Target, the CdiI immunity protein domain-containing protein from Chryseobacterium: METQITEVNRIIDTYLNFEFLSAIDEGQYKETVIEFFKNMDQLKARGLDKNDEFIRFINEIYYDRSEKFEEHPVYEERIQTVFSEITEYCSPPYFWTTPLEVYLKNKWGLLVNDDI
Starting binder, a nanobody: QVQLQESGGGVVGPGGSLRLACAFSGRTVSDYNMAWFRQTPGEERDFVAAIFRGGGATSYGDFVEGRFTITRDNAKNTVNLQMNFLKPEDTADYYCAASEYFGPRDKYDYWGQGTQVTVSS

Computed backbone of the complex, before any changes:
């Protein structure tokens, strides 16, 4: 069993589940985006790749959740935006080929907290 | 048998509007992620807009800045691009594309032949 896909699923369930992602305000959403991509970046550093298996997995999750979209446009927008980024259905810069802090700053206008 | 065909291109002055249409033969548009791209000679294709299969969420390229709207007409089996406030830099060939899965942009399964949009000052 592919442990990286299992970890991706856990990250999605943690940060992008329906109840949480549909309920949070814009500030909380921005923080969630940062944490989601931090966790994905750790998997990227350990060899996670946007291969065909990964892309199919993300598409399957998206369409499994699609029955909620009609009544919940904020959820749809948020999940579509994040899933578009990790499958490269988007404009540059790309998460997969850009250092995390540069990616978040340039794509999302977000700064990773640097406590040091 | 399976074909995308663009129409609606033309010449317009700065600030003008055009409406592009993309007809999909042999497939149902709502079963596909549908997109518009544009290209100038010697450059890579730029993503313009997409409408996701099923629920119809939309996404736009950064340069669109709220000026373009992608819509789907299931009765006519078309996808349309309304372009307002056109600028000379919008001059390009505009292409319709379709795919079952969203993924890297060069992985679309079907592409149209293109329709020229020219914005002349």
């Amino acid at each position: 069993m592919e442990t990286q896909i299992t970890e991706v699923n856990r990250i999605i369930d943690t940060y992008l589940n329906f109840e949480f992602l549909s309920a949070i305000d814009e500030g909380q959403y921005k923080e969630t985006v940062i944490e989601f991509f931090k966790n994905m970046d750790q998997l990227k550093a350990r060899g996670l790749d946007k291969n065909d298996e990964f892309i199919r997995f993300i598409n399957e999750i998206y369409y499994d959740r699609s029955e909620k979209f009609e009544e919940h446009p904020v959820y749809e927008e948020r999940i579509q935006t994040v899933f578009s980024e990790i499958t490269e259905y988007c404009s540059p810069p790309y998460f997969w080929t850009t250092p995390l802090e540069v990616y978040l700053k340039n794509k999302w206008g977000l700064l990773v907290n640097d406590d040091i | 048998q399976v074909q995308l065909q663009e129409s609606g291109g033309g010449v317009v002055g700065p600030g003008g509007s055009l409406r592009l249409a993309c007809a999909f033969s042999g497939r149902t548009v709502s079963d596909y992620n549908m997109a518009w791209f544009r290209q100038t000679p010697g450059e890579e294709r730029d993503f313009v807009a997409a409408i996701f299969r099923g629920g119809g969420a939309t996404s736009y390229g950064d340069f669109v800045e709220g000026r373009f709207t992608i819509t789907r007409d299931n009765a006519k089996n078309t996808v349309n691009l309304q372009m307002n406030f056109l600028k000379p830099e919008d001059t390009a060939d505009y292409y319709c594309a379709a795919s079952e899965y969203f993924g890297p942009r060069d992985k679309y399964d079907y592409w149209g032949q293109g329709t020229q949009v020219t914005v002349s000052s």

Numbering runs sequentially along each chain, not by an antibody scheme. Proteins of the CdiI family protect bacteria from toxins delivered by neighbouring cells.

The site on the target is a patch of helix surface, including Ile55, Asn59, Tyr62, Tyr63, Gln80, Phe83 and Thr87, beside a loop that holds Glu88, Tyr89, Cys90 and Ser91. It is rich in aromatic rings, with polar groups among them. In the starting model, the nanobody's Phe102, in CDR3, sits in the middle, packing against Asn59, Tyr62, Tyr63, Phe83, Thr87 and Tyr89, while its backbone hydrogen-bonds to Asn59. In CDR2, Phe52 packs on the target's Tyr62, Gln80 and Tyr89. Asn33 in CDR1 and Arg53 in CDR2 both hydrogen-bond to Tyr63, and Tyr108 in CDR3 packs on Tyr89 and hydrogen-bonds to it.

Every structure and every ranking here comes from computation; no affinity has been measured. Each design is compared with the baseline, the best design so far.

Q: What happens when phenylalanine 52 to asparagine, in CDR2, is combined with tyrosine 108 to tryptophan, in CDR3?

A: The design ranks far lower, and the baseline stays. Phe52 packs on the target's Tyr62, Gln80 and Tyr89, and Tyr108 packs on and hydrogen-bonds to Tyr89. The model gives no trustworthy pose for the pair, so the new contacts can't be read, nor the blame divided.

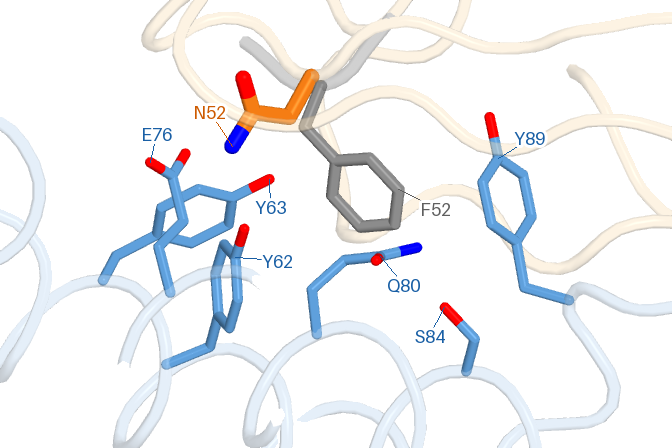
Phenylalanine 52 to asparagine laid onto the earlier pose, near the target's Tyr62, Gln80 and Tyr89; old side chain gray, new one orange, target residues blue. Each close-up shows one of several predicted models, with close polar atoms joined by dashes; the discussion ignores those that don't recur across predictions.

Q: And phenylalanine 52 to asparagine on its own?

A: Computed binding goes down, though less steeply than for the pair, and the edit is not kept. Again the pose is too uncertain to read. Asparagine is smaller and polar, so it probably can't replace the ring's packing on Tyr62, Gln80 and Tyr89. The pair's deeper fall hints that tryptophan 108 does harm too.

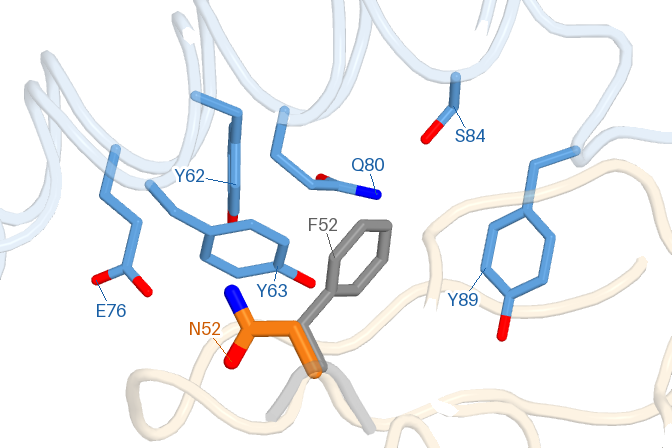
Phenylalanine 52 to asparagine alone, laid onto the earlier pose, with the target's Tyr62, Gln80 and Tyr89.

Q: What if CDR2 takes two edits, phenylalanine 52 to glycine and alanine 57 to arginine?

A: This design ranks lower, and the baseline holds. Glycine has no side chain to pack on the target's Tyr62, Gln80 and Tyr89, which probably costs something. Ala57 packs on the target's Glu76, where an arginine might be expected to find an opposite charge, but without a dependable pose its share of the result stays unknown.

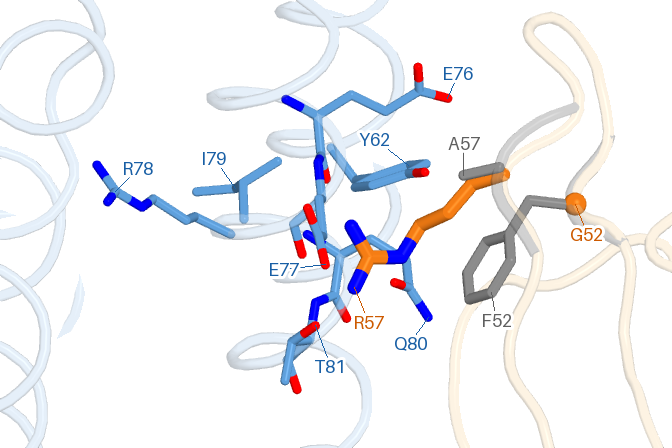
Alanine 57 to arginine and phenylalanine 52 to glycine, laid onto the earlier pose, near the target's Tyr62, Glu76 and Gln80.

Q: In CDR3, what does tyrosine 101 to isoleucine do?

A: It is predicted to stabilize the complex by a large margin, and becomes the new baseline. Tyr101 packs on the target's Arg56 and Asn59; Ile101 keeps only Asn59. Elsewhere, the binder's Phe47 now packs on Tyr89 and its Lys107 on Ile55, while Tyr108 loses its hydrogen bond to Tyr89. A smaller, nonpolar side chain may simply suit this spot better.

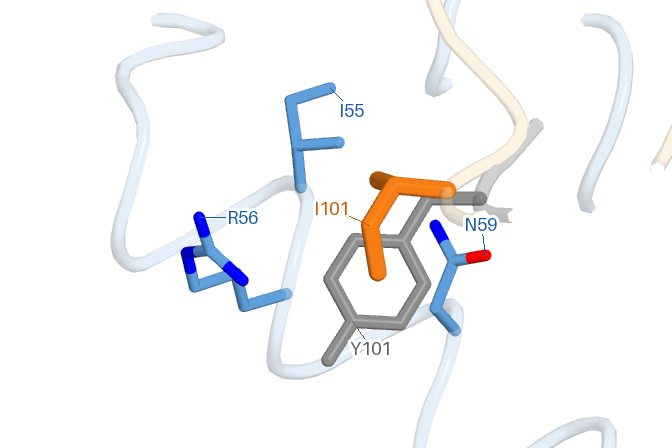
Tyrosine 101 to isoleucine, with the target's Ile55, Arg56 and Asn59.

Q: Next door, how does glycine 103 to glutamine fare?

A: Far lower in the ranking, so the baseline is unchanged. Gly103 makes only light contact with the target's Ile55, Thr87, Glu88 and Tyr89, and the glutamine version has no reliable pose. A long polar side chain where there was none may be hard to fit here, at least in this baseline.

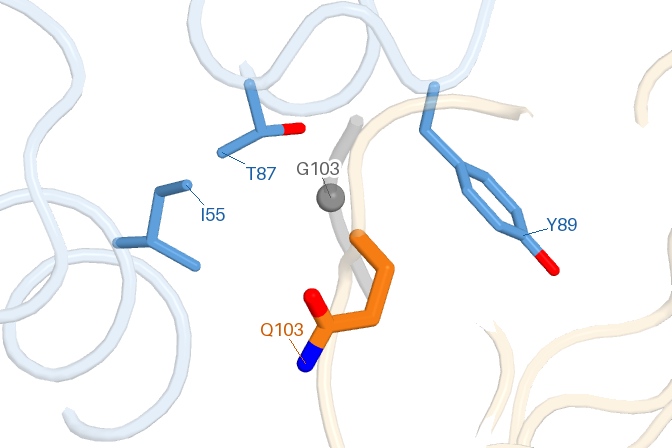
Glycine 103 to glutamine, with the target's Ile55, Thr87 and Tyr89.

Q: What about alanine 50 to threonine, in CDR2?

A: Computed binding goes down, and alanine stays. Yet the contacts look richer: Thr50 still packs on the target's Tyr89 and adds a hydrogen bond to it, and Tyr108 regains its own. Against that, Phe47 lets go of Tyr89 and Phe102 of Ile58. Threonine's extra bulk may be what disturbs these neighbours.

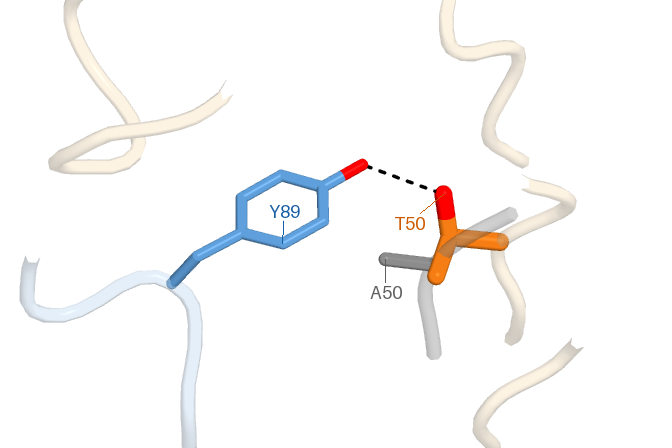
Alanine 50 to threonine, beside the target's Tyr89.

Q: In CDR1, asparagine 33 to histidine?

A: This one ranks lower and is dropped. His33 keeps the hydrogen bond to the target's Tyr63 and also packs on Tyr89, but Phe102 no longer packs on Tyr63. The larger ring may crowd that neighbour.

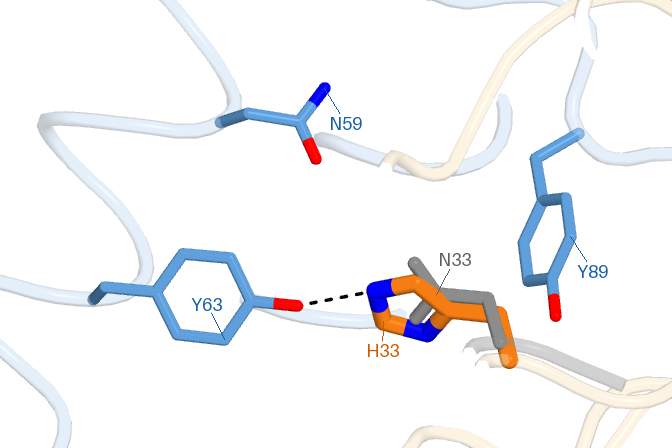
Asparagine 33 to histidine, with the target's Asn59, Tyr63 and Tyr89.

Q: What if alanine 35 to threonine, in CDR1, is paired with phenylalanine 102 to leucine, in CDR3?

A: The pair ranks higher and becomes the baseline. Ala35 only grazes the target's Tyr89, whereas Thr35 hydrogen-bonds to it. Leu102 keeps its backbone hydrogen bond to Asn59 and its packing on Tyr62, Phe83, Thr87 and Tyr89, but gives up Ile58, Asn59 and Tyr63 as packing partners. Asn33 now packs on Tyr89, while contacts from the binder's Asp62, Pro104 and Lys107 are lost. The added polar contact may help, but this design can't separate the two edits.

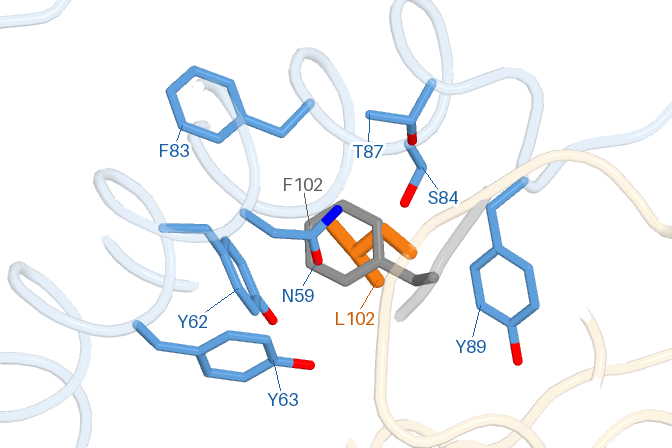
Phenylalanine 102 to leucine, among the target's Tyr62, Phe83, Thr87 and Tyr89.

Q: With threonine now at 35, what does threonine 35 to leucine do?

A: It is predicted to destabilize the complex badly, so threonine stays. No clear pose emerges. Leucine's side chain is nonpolar and can't replace the hydrogen bond to the target's Tyr89, a likely part of the loss.

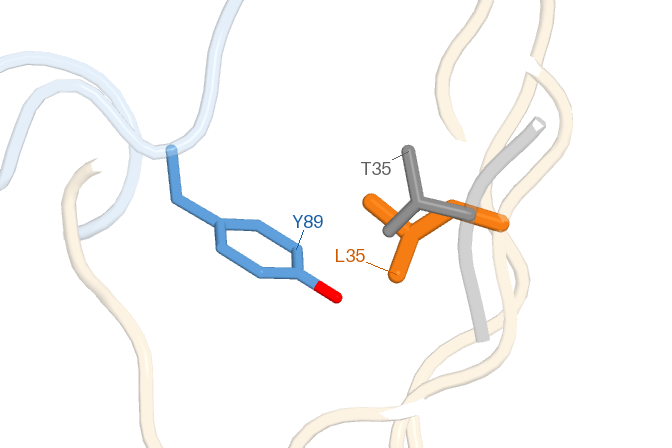
Threonine 35 to leucine, beside the target's Tyr89.

Q: And asparagine 33 to leucine?

A: Far lower again, with no change of baseline. Asn33 hydrogen-bonds to the target's Tyr63 and packs on Tyr89. Leucine's side chain can't form that hydrogen bond, which may explain why it falls further than histidine did, though its pose is unresolved.

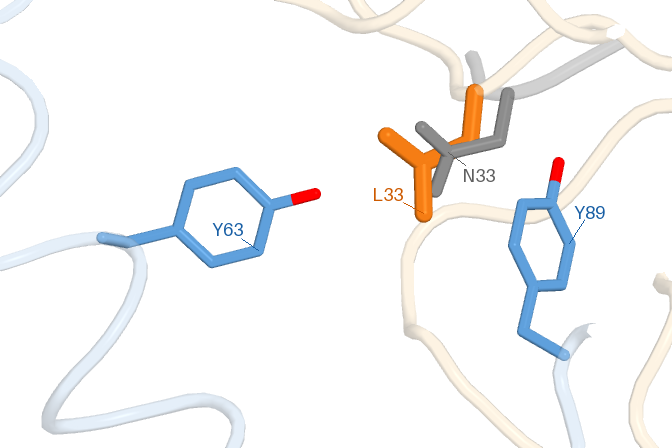
Asparagine 33 to leucine, with the target's Tyr63 and Tyr89.

Q: In CDR2, how does arginine 53 to tryptophan do?

A: Computed binding goes down sharply, and arginine remains. On paper Trp53 gains, packing on the target's Tyr62, Tyr63 and Ser66 where Arg53 packs on Tyr63 alone, and Arg105 picks up a hydrogen bond to Tyr94. But Asn33 loses its hydrogen bond to Tyr63, perhaps because of the bulky new ring system.

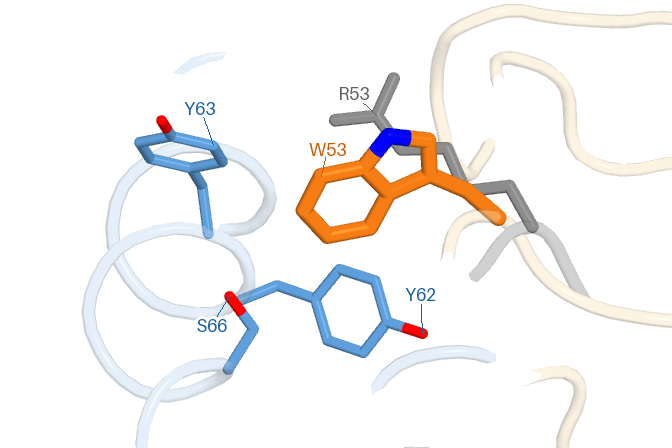
Arginine 53 to tryptophan, with the target's Tyr62, Tyr63 and Ser66.

Q: Would a smaller polar residue serve there, as in arginine 53 to asparagine?

A: The design ranks far lower, and the baseline is kept. Asn53 hydrogen-bonds to the target's Tyr63 but no longer packs on it. Asparagine is shorter and uncharged, so it probably covers less of the tyrosine.

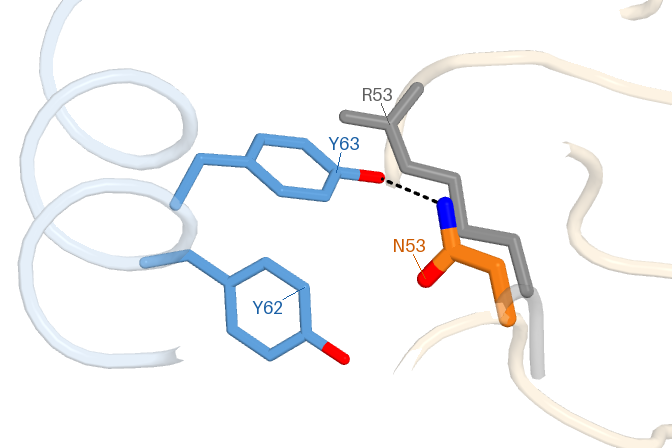
Arginine 53 to asparagine, with the target's Tyr62 and Tyr63.

Q: In CDR3, proline 104 to isoleucine?

A: A steep drop in the ranking, and proline stays. In this baseline Pro104 touches the target's Ile55, Thr87 and Glu88 only lightly, and the isoleucine version can't be placed with confidence. Both side chains are nonpolar, so polarity is no explanation, and the contacts offer no other.

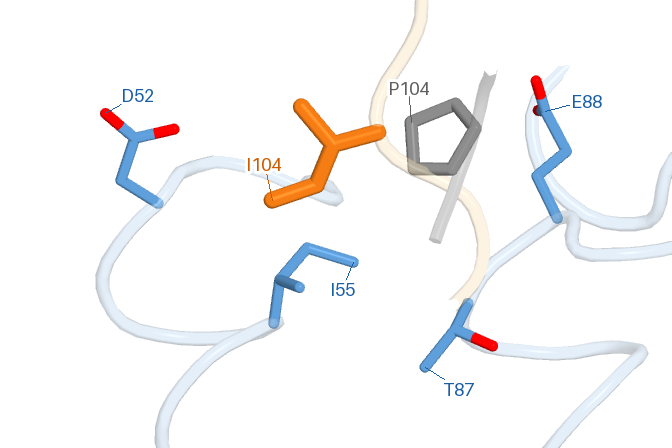
Proline 104 to isoleucine laid onto the earlier pose, near the target's Asp52, Ile55, Thr87 and Glu88.

Q: Back at position 103, what does glycine 103 to valine do?

A: It ranks higher and is carried forward as the baseline. Val103 itself only brushes the target's Ile55, Thr87, Glu88 and Tyr89. The larger changes are nearby: Pro104 now packs on Lys50 and Glu88, and Asn33 trades its hydrogen bond to Tyr63 for one from its backbone to Tyr89. Ala50 loses its packing on Tyr89. A compact nonpolar side chain seems to suit the spot.

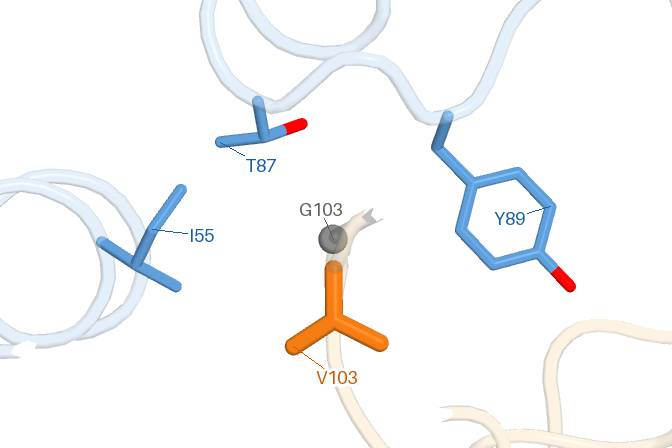
Glycine 103 to valine, with the target's Ile55, Thr87 and Tyr89.

Q: What if phenylalanine 52 to tyrosine is joined by valine 103 to glutamine?

A: The ranking is about level, so the baseline stays. Tyr52 keeps the packing on the target's Gln80 and Tyr89 and adds a hydrogen bond to Ser84; Gln103 makes the same light contacts as valine. Asn33 returns to Tyr63, and Ala50 to Tyr89. One edit may offset the other, or both may be neutral.

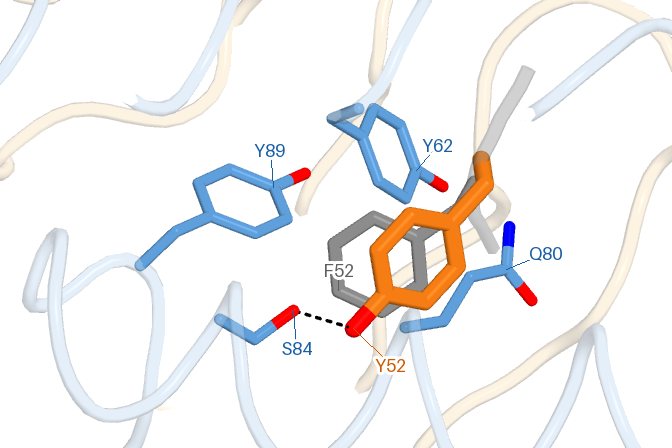
Phenylalanine 52 to tyrosine, with the target's Tyr62, Gln80, Ser84 and Tyr89.

Q: What does leucine 102 to phenylalanine do in this newer baseline?

A: It is predicted to destabilize the complex strongly, and leucine is kept. Phe102 has the same listed contacts as Leu102, including the backbone hydrogen bond to the target's Asn59. The differences lie around it: Asn33 loses its backbone hydrogen bond to Tyr89 and Pro104 its packing on Lys50, while Ala50 gains Tyr89. The larger ring may push its neighbours out of place.

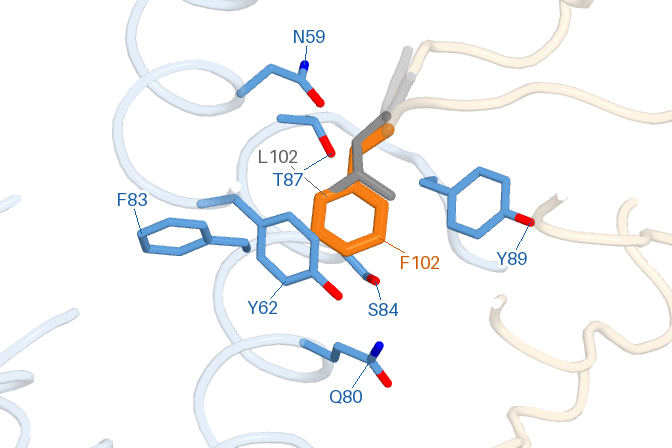
Leucine 102 to phenylalanine, among the target's Asn59, Tyr62, Phe83, Thr87 and Tyr89.

Q: At the start of CDR3, serine 99 to isoleucine?

A: Far lower, and serine remains. Either residue just touches the target's Tyr89, and the surrounding changes match those of the previous design. Isoleucine is bulkier and nonpolar, which may disturb the loop.

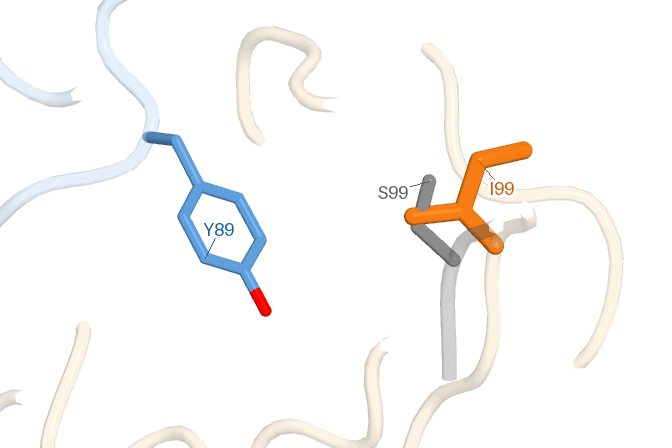
Serine 99 to isoleucine, beside the target's Tyr89.

Q: And valine 103 to leucine?

A: Computed binding goes down by a large margin, so valine stays. Leu103 has the same light contacts, but Pro104 stops packing on the target's Lys50 and Glu88. Leucine's slightly greater size may be enough to cause that.

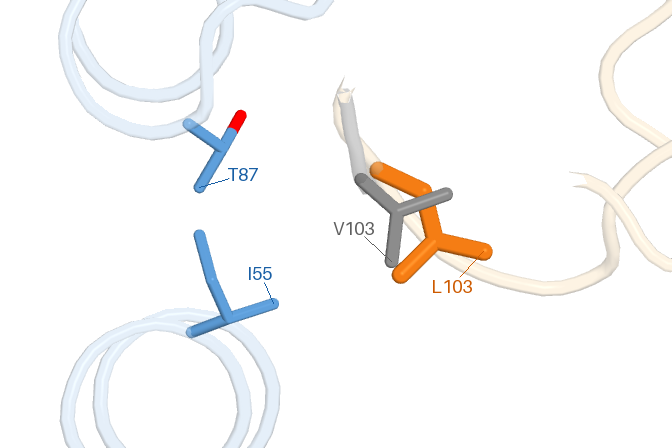
Valine 103 to leucine, with the target's Ile55 and Thr87.

The best design therefore carries isoleucine 101, threonine 35, leucine 102 and valine 103, and ranks far higher than the start.

Final design: QVQLQESGGGVVGPGGSLRLACAFSGRTVSDYNMTWFRQTPGEERDFVAAIFRGGGATSYGDFVEGRFTITRDNAKNTVNLQMNFLKPEDTADYYCAASEILVPRDKYDYWGQGTQVTVSS

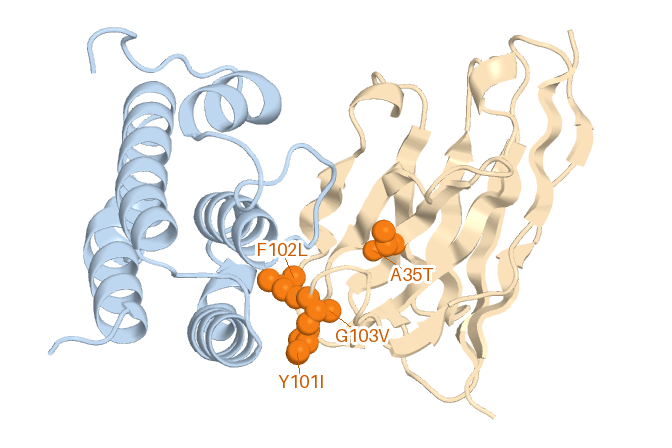
The whole final complex, target pale blue and binder pale orange, with the side chains that differ from the start as orange spheres.

What does this target want from a binder? The predictions favor a nonpolar CDR3 center that is fitted rather than simply large. Leucine at 102 reaches Tyr62, Phe83, Thr87 and Tyr89, and going back to phenylalanine costs a lot. Isoleucine suits 101, and valine suits 103 better than glycine or leucine; glutamine at 103 fails in one baseline but draws level in another alongside tyrosine 52, so that lesson is less firm. Proline at 104 is worth keeping, packing on Lys50, Ile55 and Glu88.

Around that center, position 52 favors an aromatic ring against Gln80 and Tyr89. Asparagine at 33 and threonine at 35 meet the tyrosines with polar groups, and leucine fails at both. Arginine at 53 outranks both tryptophan and asparagine. Small residues are favored at 50 and 99. Arginine at 57 and tryptophan at 108 were tried only alongside other edits, so they remain open.

The broader caution is against counting contacts. Threonine 50 and tryptophan 53 both add contacts and still rank lower, so what an edit does to its neighbours deserves as much attention as what it touches itself.